# Editing a nanobody against NADH-quinone oxidoreductase subunit C

The target was NADH-quinone oxidoreductase subunit C from a Chloroflexota bacterium.

Target sequence: MIPETLIVEKGVSAGDQWVTVEAGNIRQALSGLKNDGYTLLVFLTCVDHLVDSSRQWPARYEVLYQLRKLETREQIRVRAFIDGDPPRIDSMHDLFGPANWEERETYDMFGIVFNNHPELTRILMPDDWVGYPLRRDYPVGGEPVEFSEEHEMWQTPPEKA

Starting nanobody, numbered sequentially along its chain: QVQLQESGGGLVQAGGSLRLSCAASGNISGIKMMGWYRQAPGKEREFVAGIVYGVTMYADSVKGRFTISRDNAKNTVYLQMNSLKPEDTAVYYCAAKTSRNYESYWGQGTQVTVSS

Here is the predicted structure of the unmutated complex.
Amino acid sequence: MIPETLIVEKGVSAGDQWVTVEAGNIRQALSGLKNDGYTLLVFLTCVDHLVDSSRQWPARYEVLYQLRKLETREQIRVRAFIDGDPPRIDSMHDLFGPANWEERETYDMFGIVFNNHPELTRILMPDDWVGYPLRRDYPVGGEPVEFSEEHEMWQTPPEKA
Amino acid sequence: QVQLQESGGGLVQAGGSLRLSCAASGNISGIKMMGWYRQAPGKEREFVAGIVYGVTMYADSVKGRFTISRDNAKNTVYLQMNSLKPEDTAVYYCAAKTSRNYESYWGQGTQVTVSS
Repeated sequence: MIPETLIVEKGVSAGDQWVTVEAGNIRQALSGLKNDGYTLLVFLTCVDHLVDSSRQWPARYEVLYQLRKLETREQIRVRAFIDGDPPRIDSMHDLFGPANWEERETYDMFGIVFNNHPELTRILMPDDWVGYPLRRDYPVGGEPVEFSEEHEMWQTPPEKA
Repeated sequence: QVQLQESGGGLVQAGGSLRLSCAASGNISGIKMMGWYRQAPGKEREFVAGIVYGVTMYADSVKGRFTISRDNAKNTVYLQMNSLKPEDTAVYYCAAKTSRNYESYWGQGTQVTVSS
């Protein structure tokens, strides 16, 4: 279970429960959920909220953890908002097997540093590539790139498994 | 697991154009990156162009001359190479990476030769 004192905000969106926790509490929150039976990390990803001045976000980067109980299939989304240069959050590689690789991808795409990750190096981009292609300010031919569901066409559709 | 098949290489005069194709087959769900590398004789393999999450990227040496694109219905990526130079002579390899284990998959390579 997740202690109520760690919850900054909670709700339900499209039938999916979600909670926001402070980034410094992420390990305690996810450990509690894992102990409550949320043992499957469905996905780990990031949203860059840069340039959305029409909406007030708690920080530029939102790190998202989707967890599922195997027995009941109940799901919860955990959100943590981070800033910084570089933005940092603790690694969960030791709590969830998939986190090792998904943290590397999130680092590779957004430049989020996962503290204590055993090998936080690029995994999709060339090793010596400069820049983070999913950041909203990434210079792609001088033209902004729209990040939409079409950008994820080749990703595994994990929800169907 | 993922099989990549290149086509479209050949011999072309400087200033000419070629279009390379790479068709992906096998367990292609979860491909996160596809792109092109090249290796000239005596040189290390170098990145040419790639697509990740719909974002296109180019090595500086080809920017403005080469265009990468994809056809999702055919699970195919293309490399349109314009204004070819003798320095573009190399074996061109298609590459892919998946979400499951992030291994790199490579095609057999296709020779591109640009004569002056």

All structures and changes in binding were computed, not measured.

## Trial 1: S29Q/M57Q/S99Y

In silico, the S29Q/M57Q/S99Y variant's affinity fell far below that of the starting design, which remained the incumbent. In CDR2, M57 had rested against target M125 and W129. Glutamine kept both contacts, reached target P133 and hydrogen-bonded to target Y138, which binder V55 no longer touched. In CDR3, the new tyrosine met target K160, while CDR1 position 29 stayed out of contact. The added contacts did not explain the loss, and no single edit could be blamed.

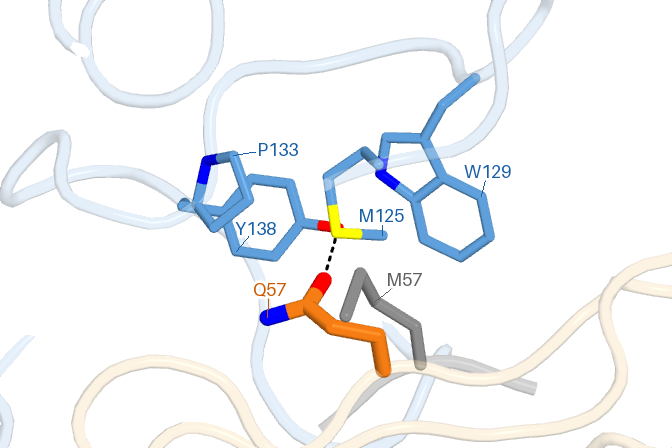
M57Q beside target M125, W129, P133 and Y138, with the old side chain gray, the new one orange and target residues blue. These views use one predicted model apiece and draw its polar contacts as dashes; the description keeps to bonds found in a majority of the models.

## Trial 2: T98E

When T98E was introduced into the incumbent, predicted binding improved, and the edit was carried forward. The CDR3 threonine had made no lasting contact, and glutamate only grazed target L124. The binder shifted, however, bringing its S99 against target W101 and E105 and its R100 against target W101, although its K32 stopped packing against target E105. The benefit probably came indirectly, from how the loop was seated.

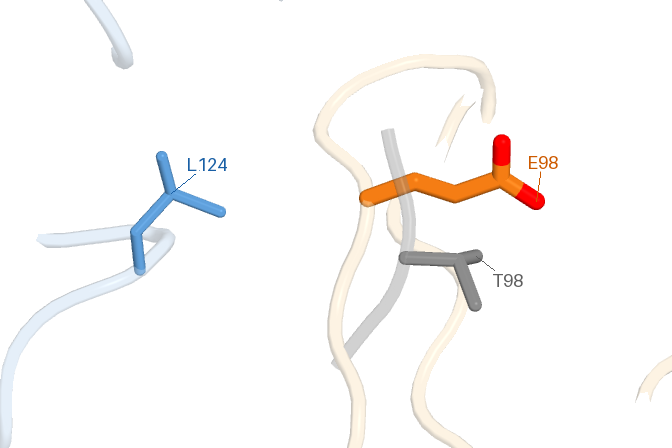
T98E beside target L124.

## Trial 3: Y102F

For the Y102F variant, predicted affinity held steady, and the incumbent was kept. Y102 in CDR3 had lain against target W101, R104 and I123 and hydrogen-bonded to target N100. Phenylalanine, which lacks the hydroxyl, lost the bond but touched the same residues, suggesting that the ring mattered more than its polar tip.

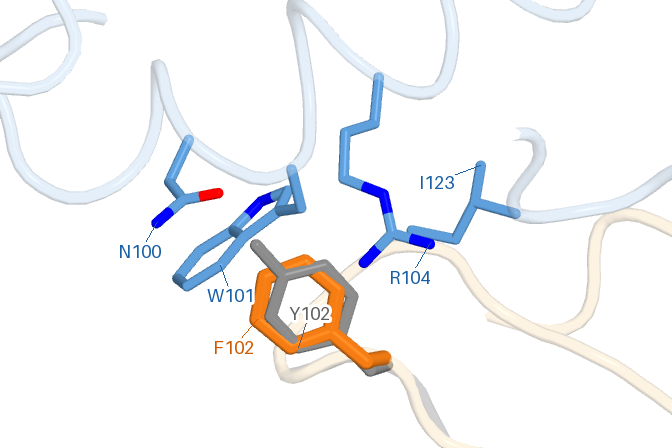
Y102F among target N100, W101, R104 and I123.

## Trial 4: K32R/V55R/Y102H

Next came K32R/V55R/Y102H, which tended to leave modelled binding alone and was not adopted. In CDR1, R32 stayed against target L124 but lacked lysine's salt bridge to target E105. In CDR2, R55 exchanged valine's contacts with target P133 and Y138 for a hydrogen bond to that proline's backbone. Binder H102 retained only target I123. Either the lost interactions were worth little or the edits offset one another.

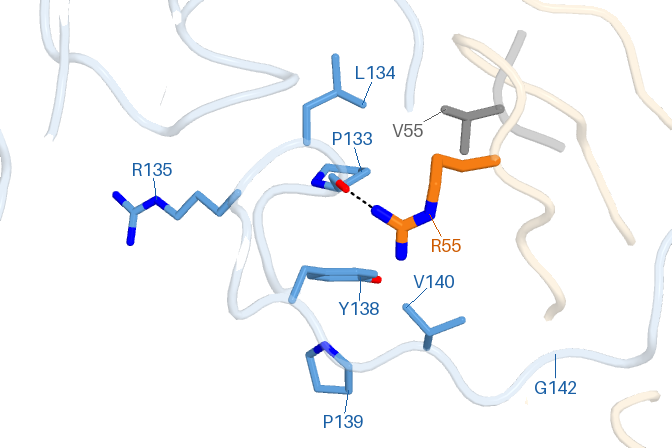
V55R near target P133, L134, R135 and Y138.

## Trial 5: V55I

V55I was, by prediction, a probable wash, so the incumbent stood. Valine had touched target P133 and Y138, whereas the larger isoleucine touched only the proline. Extra hydrocarbon apparently offered no advantage beside this target loop.

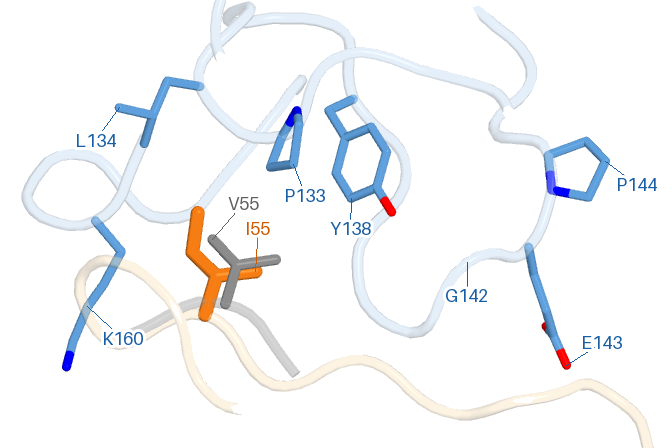
V55I near target P133, L134 and Y138.

## Trial 6: S99N

The S99N variant's computed affinity declined relative to the incumbent. Serine had fitted against target W101 and E105, hydrogen-bonding to the glutamate. Asparagine preserved these interactions and added target I123. As the binder moved, its M57 reached target Y138 and its V52 left target L124. The larger amide may have fitted against the target helix only at a cost elsewhere.

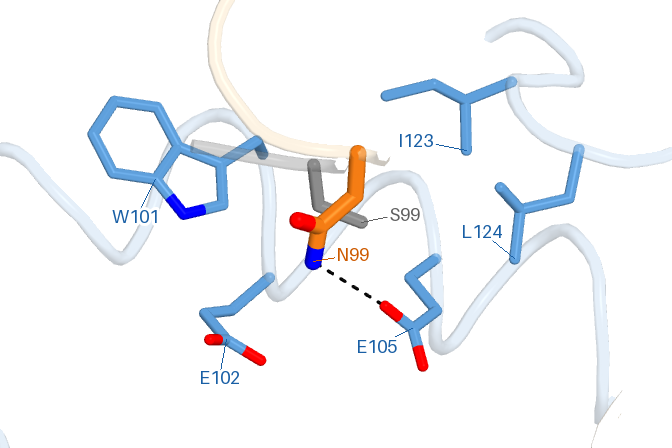
S99N among target W101, E105, I123 and L124.

## Trial 7: E98D

When E98D was introduced into the incumbent, predicted binding declined. Aspartate carried the same charge on a shorter side chain and lost glutamate's glancing contact with target L124. Binder S99 also left target W101 and met target I123. Negative charge alone therefore seemed insufficient, and glutamate's length may have helped to position CDR3.

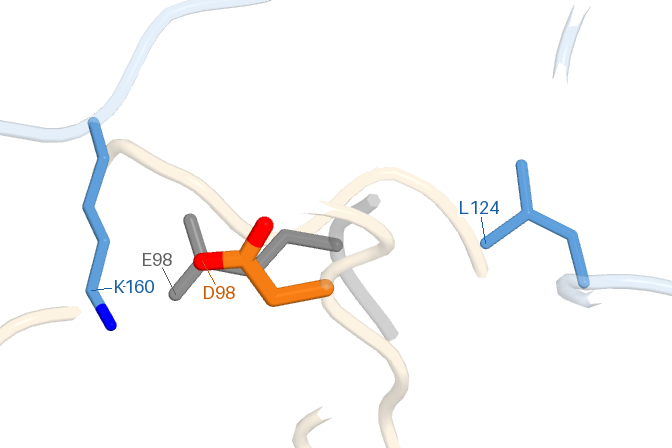
E98D with target L124 and K160.

## Trial 8: G54F

For the G54F variant, modelled affinity declined. Neither residue at this CDR2 position made a stable target contact, so local packing offered no explanation. Glycine permits backbone shapes that other residues disfavor, and replacing it may have caused the shift that separated binder S99 from target W101.

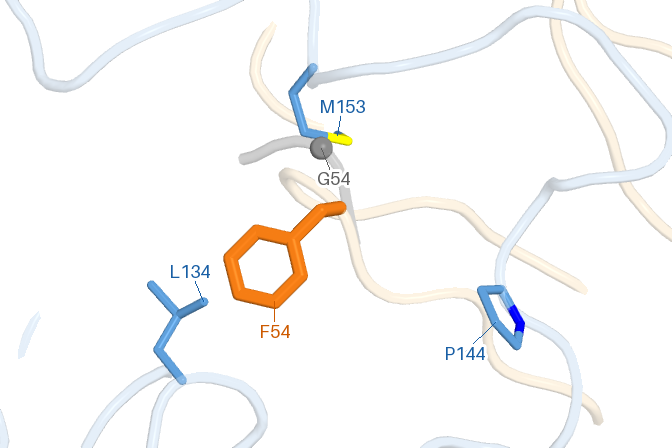
G54F with target L134, P144 and M153.

## Trial 9: Y53W

The next edit, Y53W, tended to worsen predicted binding. The CDR2 tyrosine had nestled against target E105, M109 and L134, with a hydrogen bond to the glutamate. Tryptophan kept that bond but traded target M109 for Q155. Its larger ring system probably fitted less well, giving up a nonpolar partner well suited to an aromatic face.

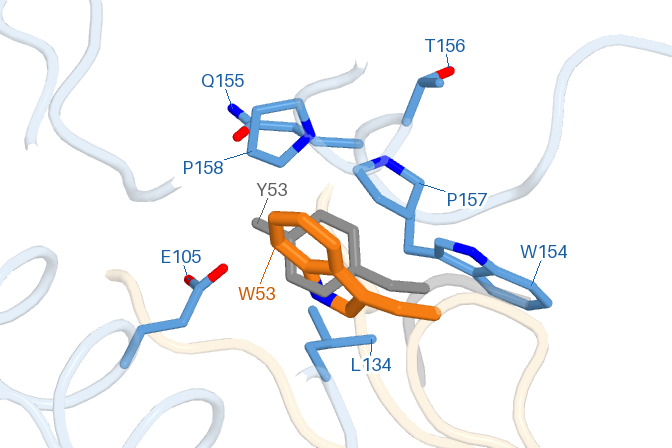
Y53W near target E105, L134 and Q155.

## Trial 10: S99L

For S99L, the prediction was a large impairment. Leucine kept serine's packing against target W101 and E105 and added target I123 and L124, but its side chain could not hydrogen-bond. Target E105 lost both its bond to binder position 99 and its salt bridge to binder K32. Crowding a carboxylate with hydrocarbon was probably costly, consistent with the milder setback from asparagine, which added bulk but kept the bond.

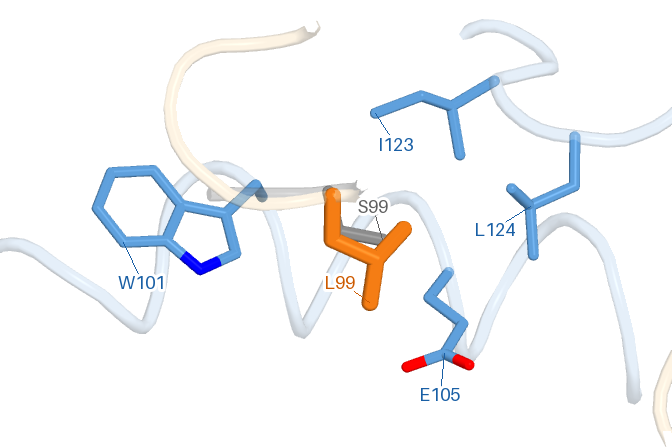
S99L among target W101, E105, I123 and L124.

## Trial 11: T56L

In silico, the T56L variant's affinity was on par with the incumbent, which still carried only T98E. Neither threonine nor leucine at this CDR2 position engaged the target consistently, so the added hydrophobic surface apparently found nothing to cover.

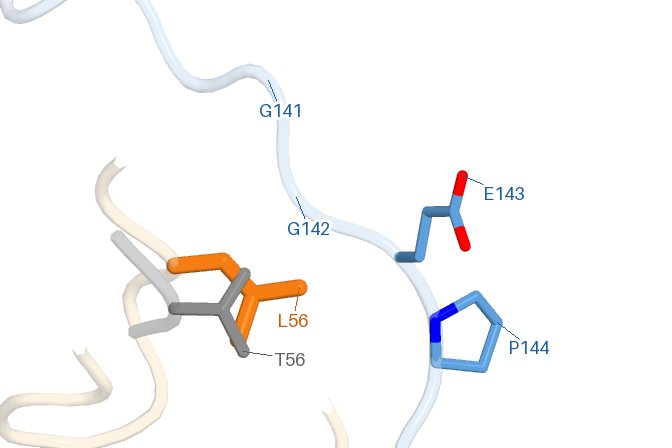
T56L near target G141, G142, E143 and P144.

## Trial 12: T56P

When T56P was introduced, computed binding held steady, and the incumbent stayed. Unlike threonine, proline brushed target G141. Binder V52 gained target M125, while binder K32 lost its salt bridge to target E105. Position 56 thus seemed to tolerate even a constrained backbone, and the salt bridge again looked dispensable.

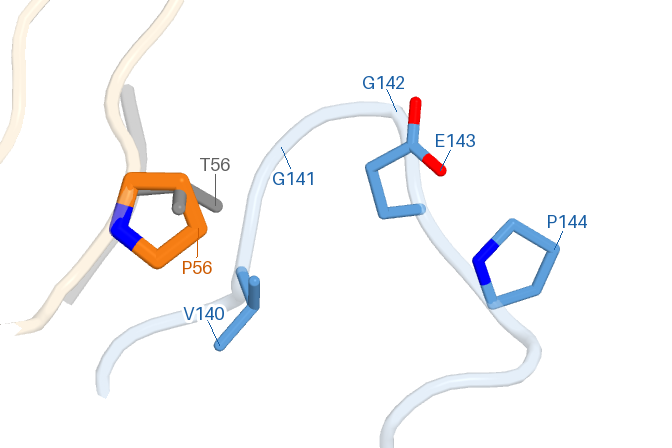
T56P near target V140, G141 and G142.

## Trial 13: M33Q/V55I/N101D

For the M33Q/V55I/N101D variant, predicted affinity declined. Each edited position kept its target partners: L124 for position 33 in CDR1, P133 and Y138 for position 55, and a faint touch on W101 for position 101 in CDR3. Binder S99, however, slipped off target W101. Since V55I alone had been neutral, the more polar glutamine or the newly charged aspartate was a likelier cause, though neither was isolated.

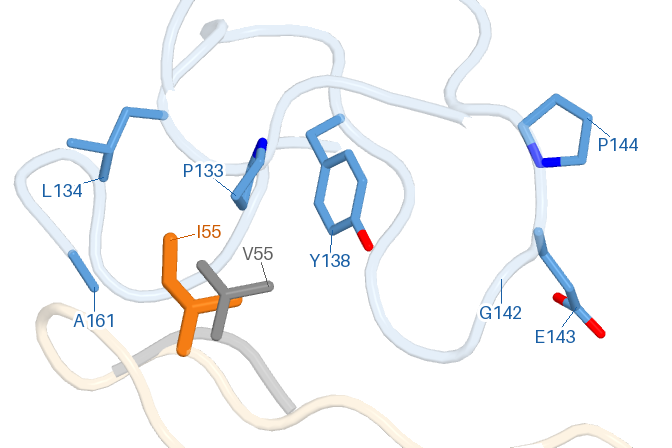
V55I with target P133, L134 and Y138.

## Trial 14: R100S

Then came R100S, which tended to weaken modelled binding. The CDR3 arginine had leaned on target W101, which serine scarcely reached. Binder S99 lost that tryptophan and its hydrogen bond to target E105, and binder M33 left target L124. New hydrogen bonds, from binder K97 to the target I123 backbone and from binder Y102 to target E105, evidently did not compensate. Arginine's long, cationic side chain suits an aromatic partner and may have steadied the loop.

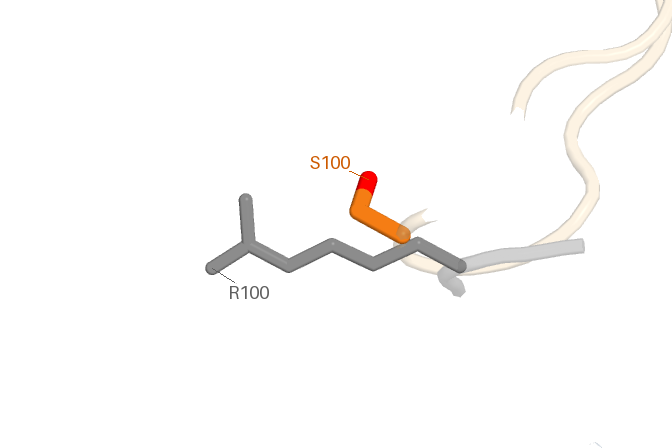
R100S, with the old binder laid onto the new pose and no target residue close enough to draw.

## Trial 15: M33F/T56A/M57V

M33F/T56A/M57V was, by prediction, a probable improvement, and it became the incumbent. Binder F33 kept methionine's contact with target L124, and A56 now lightly touched target G141 and V145. Binder V57 stayed on target M125 and W129 while exchanging target P133 for Y138.

Elsewhere, binder I28, V52 and Y53 gained target M153, M125 and Q155, respectively, and binder K32 lost its salt bridge. Replacing flexible methionines with more rigid nonpolar residues may have improved the fit against the target's hydrophobic loops, but the credit belonged to the edits as a set.

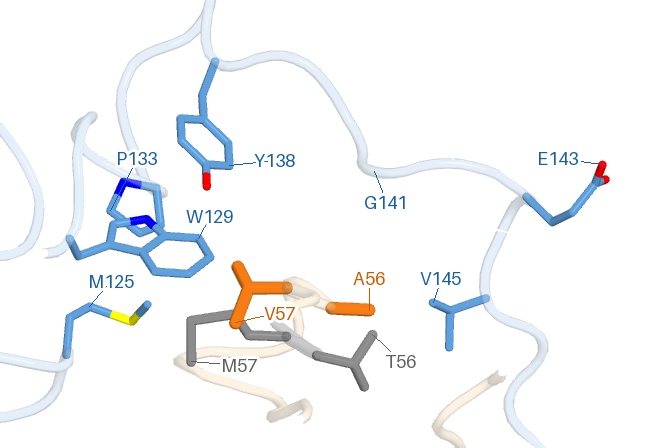
M57V and T56A near target M125, W129, Y138, G141 and V145.

## Trial 16: I51M/Y58N/K97V

The I51M/Y58N/K97V variant's computed affinity declined relative to the new incumbent. In CDR2, M51 reached target V145 where isoleucine had been idle, while N58 gave up tyrosine's contact with target G141 and only skimmed target W129. In CDR3, V97 still touched target L124 but lacked lysine's hydrogen bond to its backbone.

Binder I28, F33 and Y53 also lost target M153, L124 and P157, respectively. Together these losses probably outweighed the gains, which included the return of binder K32's salt bridge.

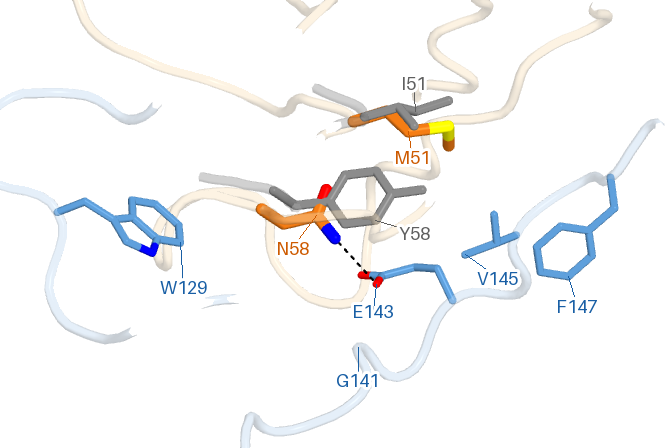
Y58N and I51M near target W129, G141 and V145.

## Trial 17: S29M/F33L/Y102A

When S29M/F33L/Y102A was introduced into the incumbent, predicted binding fell sharply. Binder M29 lost serine's faint contact with target M153, while L33 stayed on target L124. Binder A102 kept only target W101, losing target R104, I123 and the hydrogen bond to N100. Among other shifts, binder V52 left target L124 and P133. Since variants with phenylalanine or histidine at position 102 had been tolerated, removing the ring was a plausible cause, though it was not tested alone.

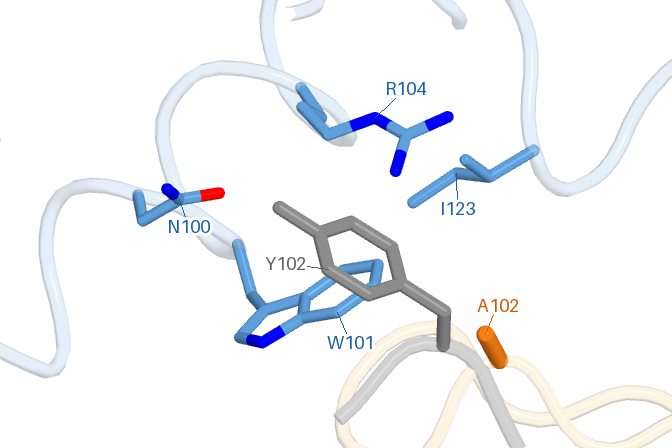
Y102A among target N100, W101, R104 and I123.

## The final design and what the target wants

The best design came from trial 15 and carried M33F/T56A/M57V/T98E. Its predicted binding was far better than that of the start, and its interface was modelled with confidence.

Final sequence: QVQLQESGGGLVQAGGSLRLSCAASGNISGIKFMGWYRQAPGKEREFVAGIVYGVAVYADSVKGRFTISRDNAKNTVYLQMNSLKPEDTAVYYCAAKESRNYESYWGQGTQVTVSS

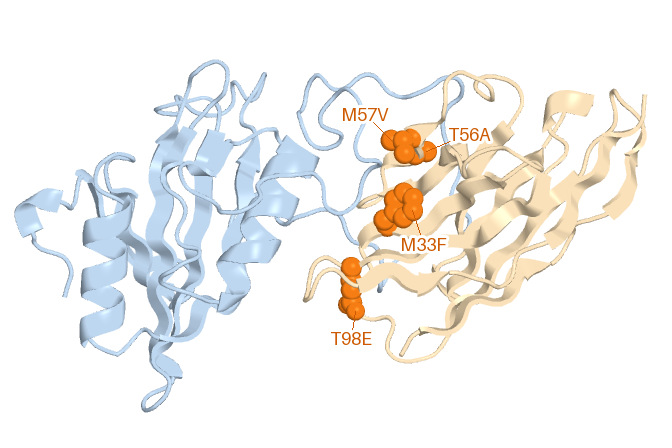
The final complex, with the target pale blue, the binder pale orange and side chains that differ from the start as orange spheres.

Around target W101 and E105, the predictions favored a precisely seated CDR3: glutamate at binder position 98, a small hydrogen-bonding serine at 99, arginine at 100 and probably an aromatic ring at 102. Binder K97 supplied a hydrogen bond to the target backbone, though its value was never isolated.

In CDR2, they favored tyrosine over tryptophan at 53 and glycine over phenylalanine at 54. Against the target loops bearing L124, M125, W129 and Y138, they favored nonpolar packing, with binder F33, A56 and V57 succeeding as a group. Binder V52 and framework F47, R70 and N72 also lined the interface but were never varied. Binder positions 55 and 56 were comparatively tolerant.

The predictions argued against enlarging binder position 99, especially with hydrocarbon, and against shortening 98 or 100. Neither extra contacts nor a salt bridge from binder K32 reliably signalled better modelled binding, whereas every variant that pulled binder S99 away from target W101 fared worse.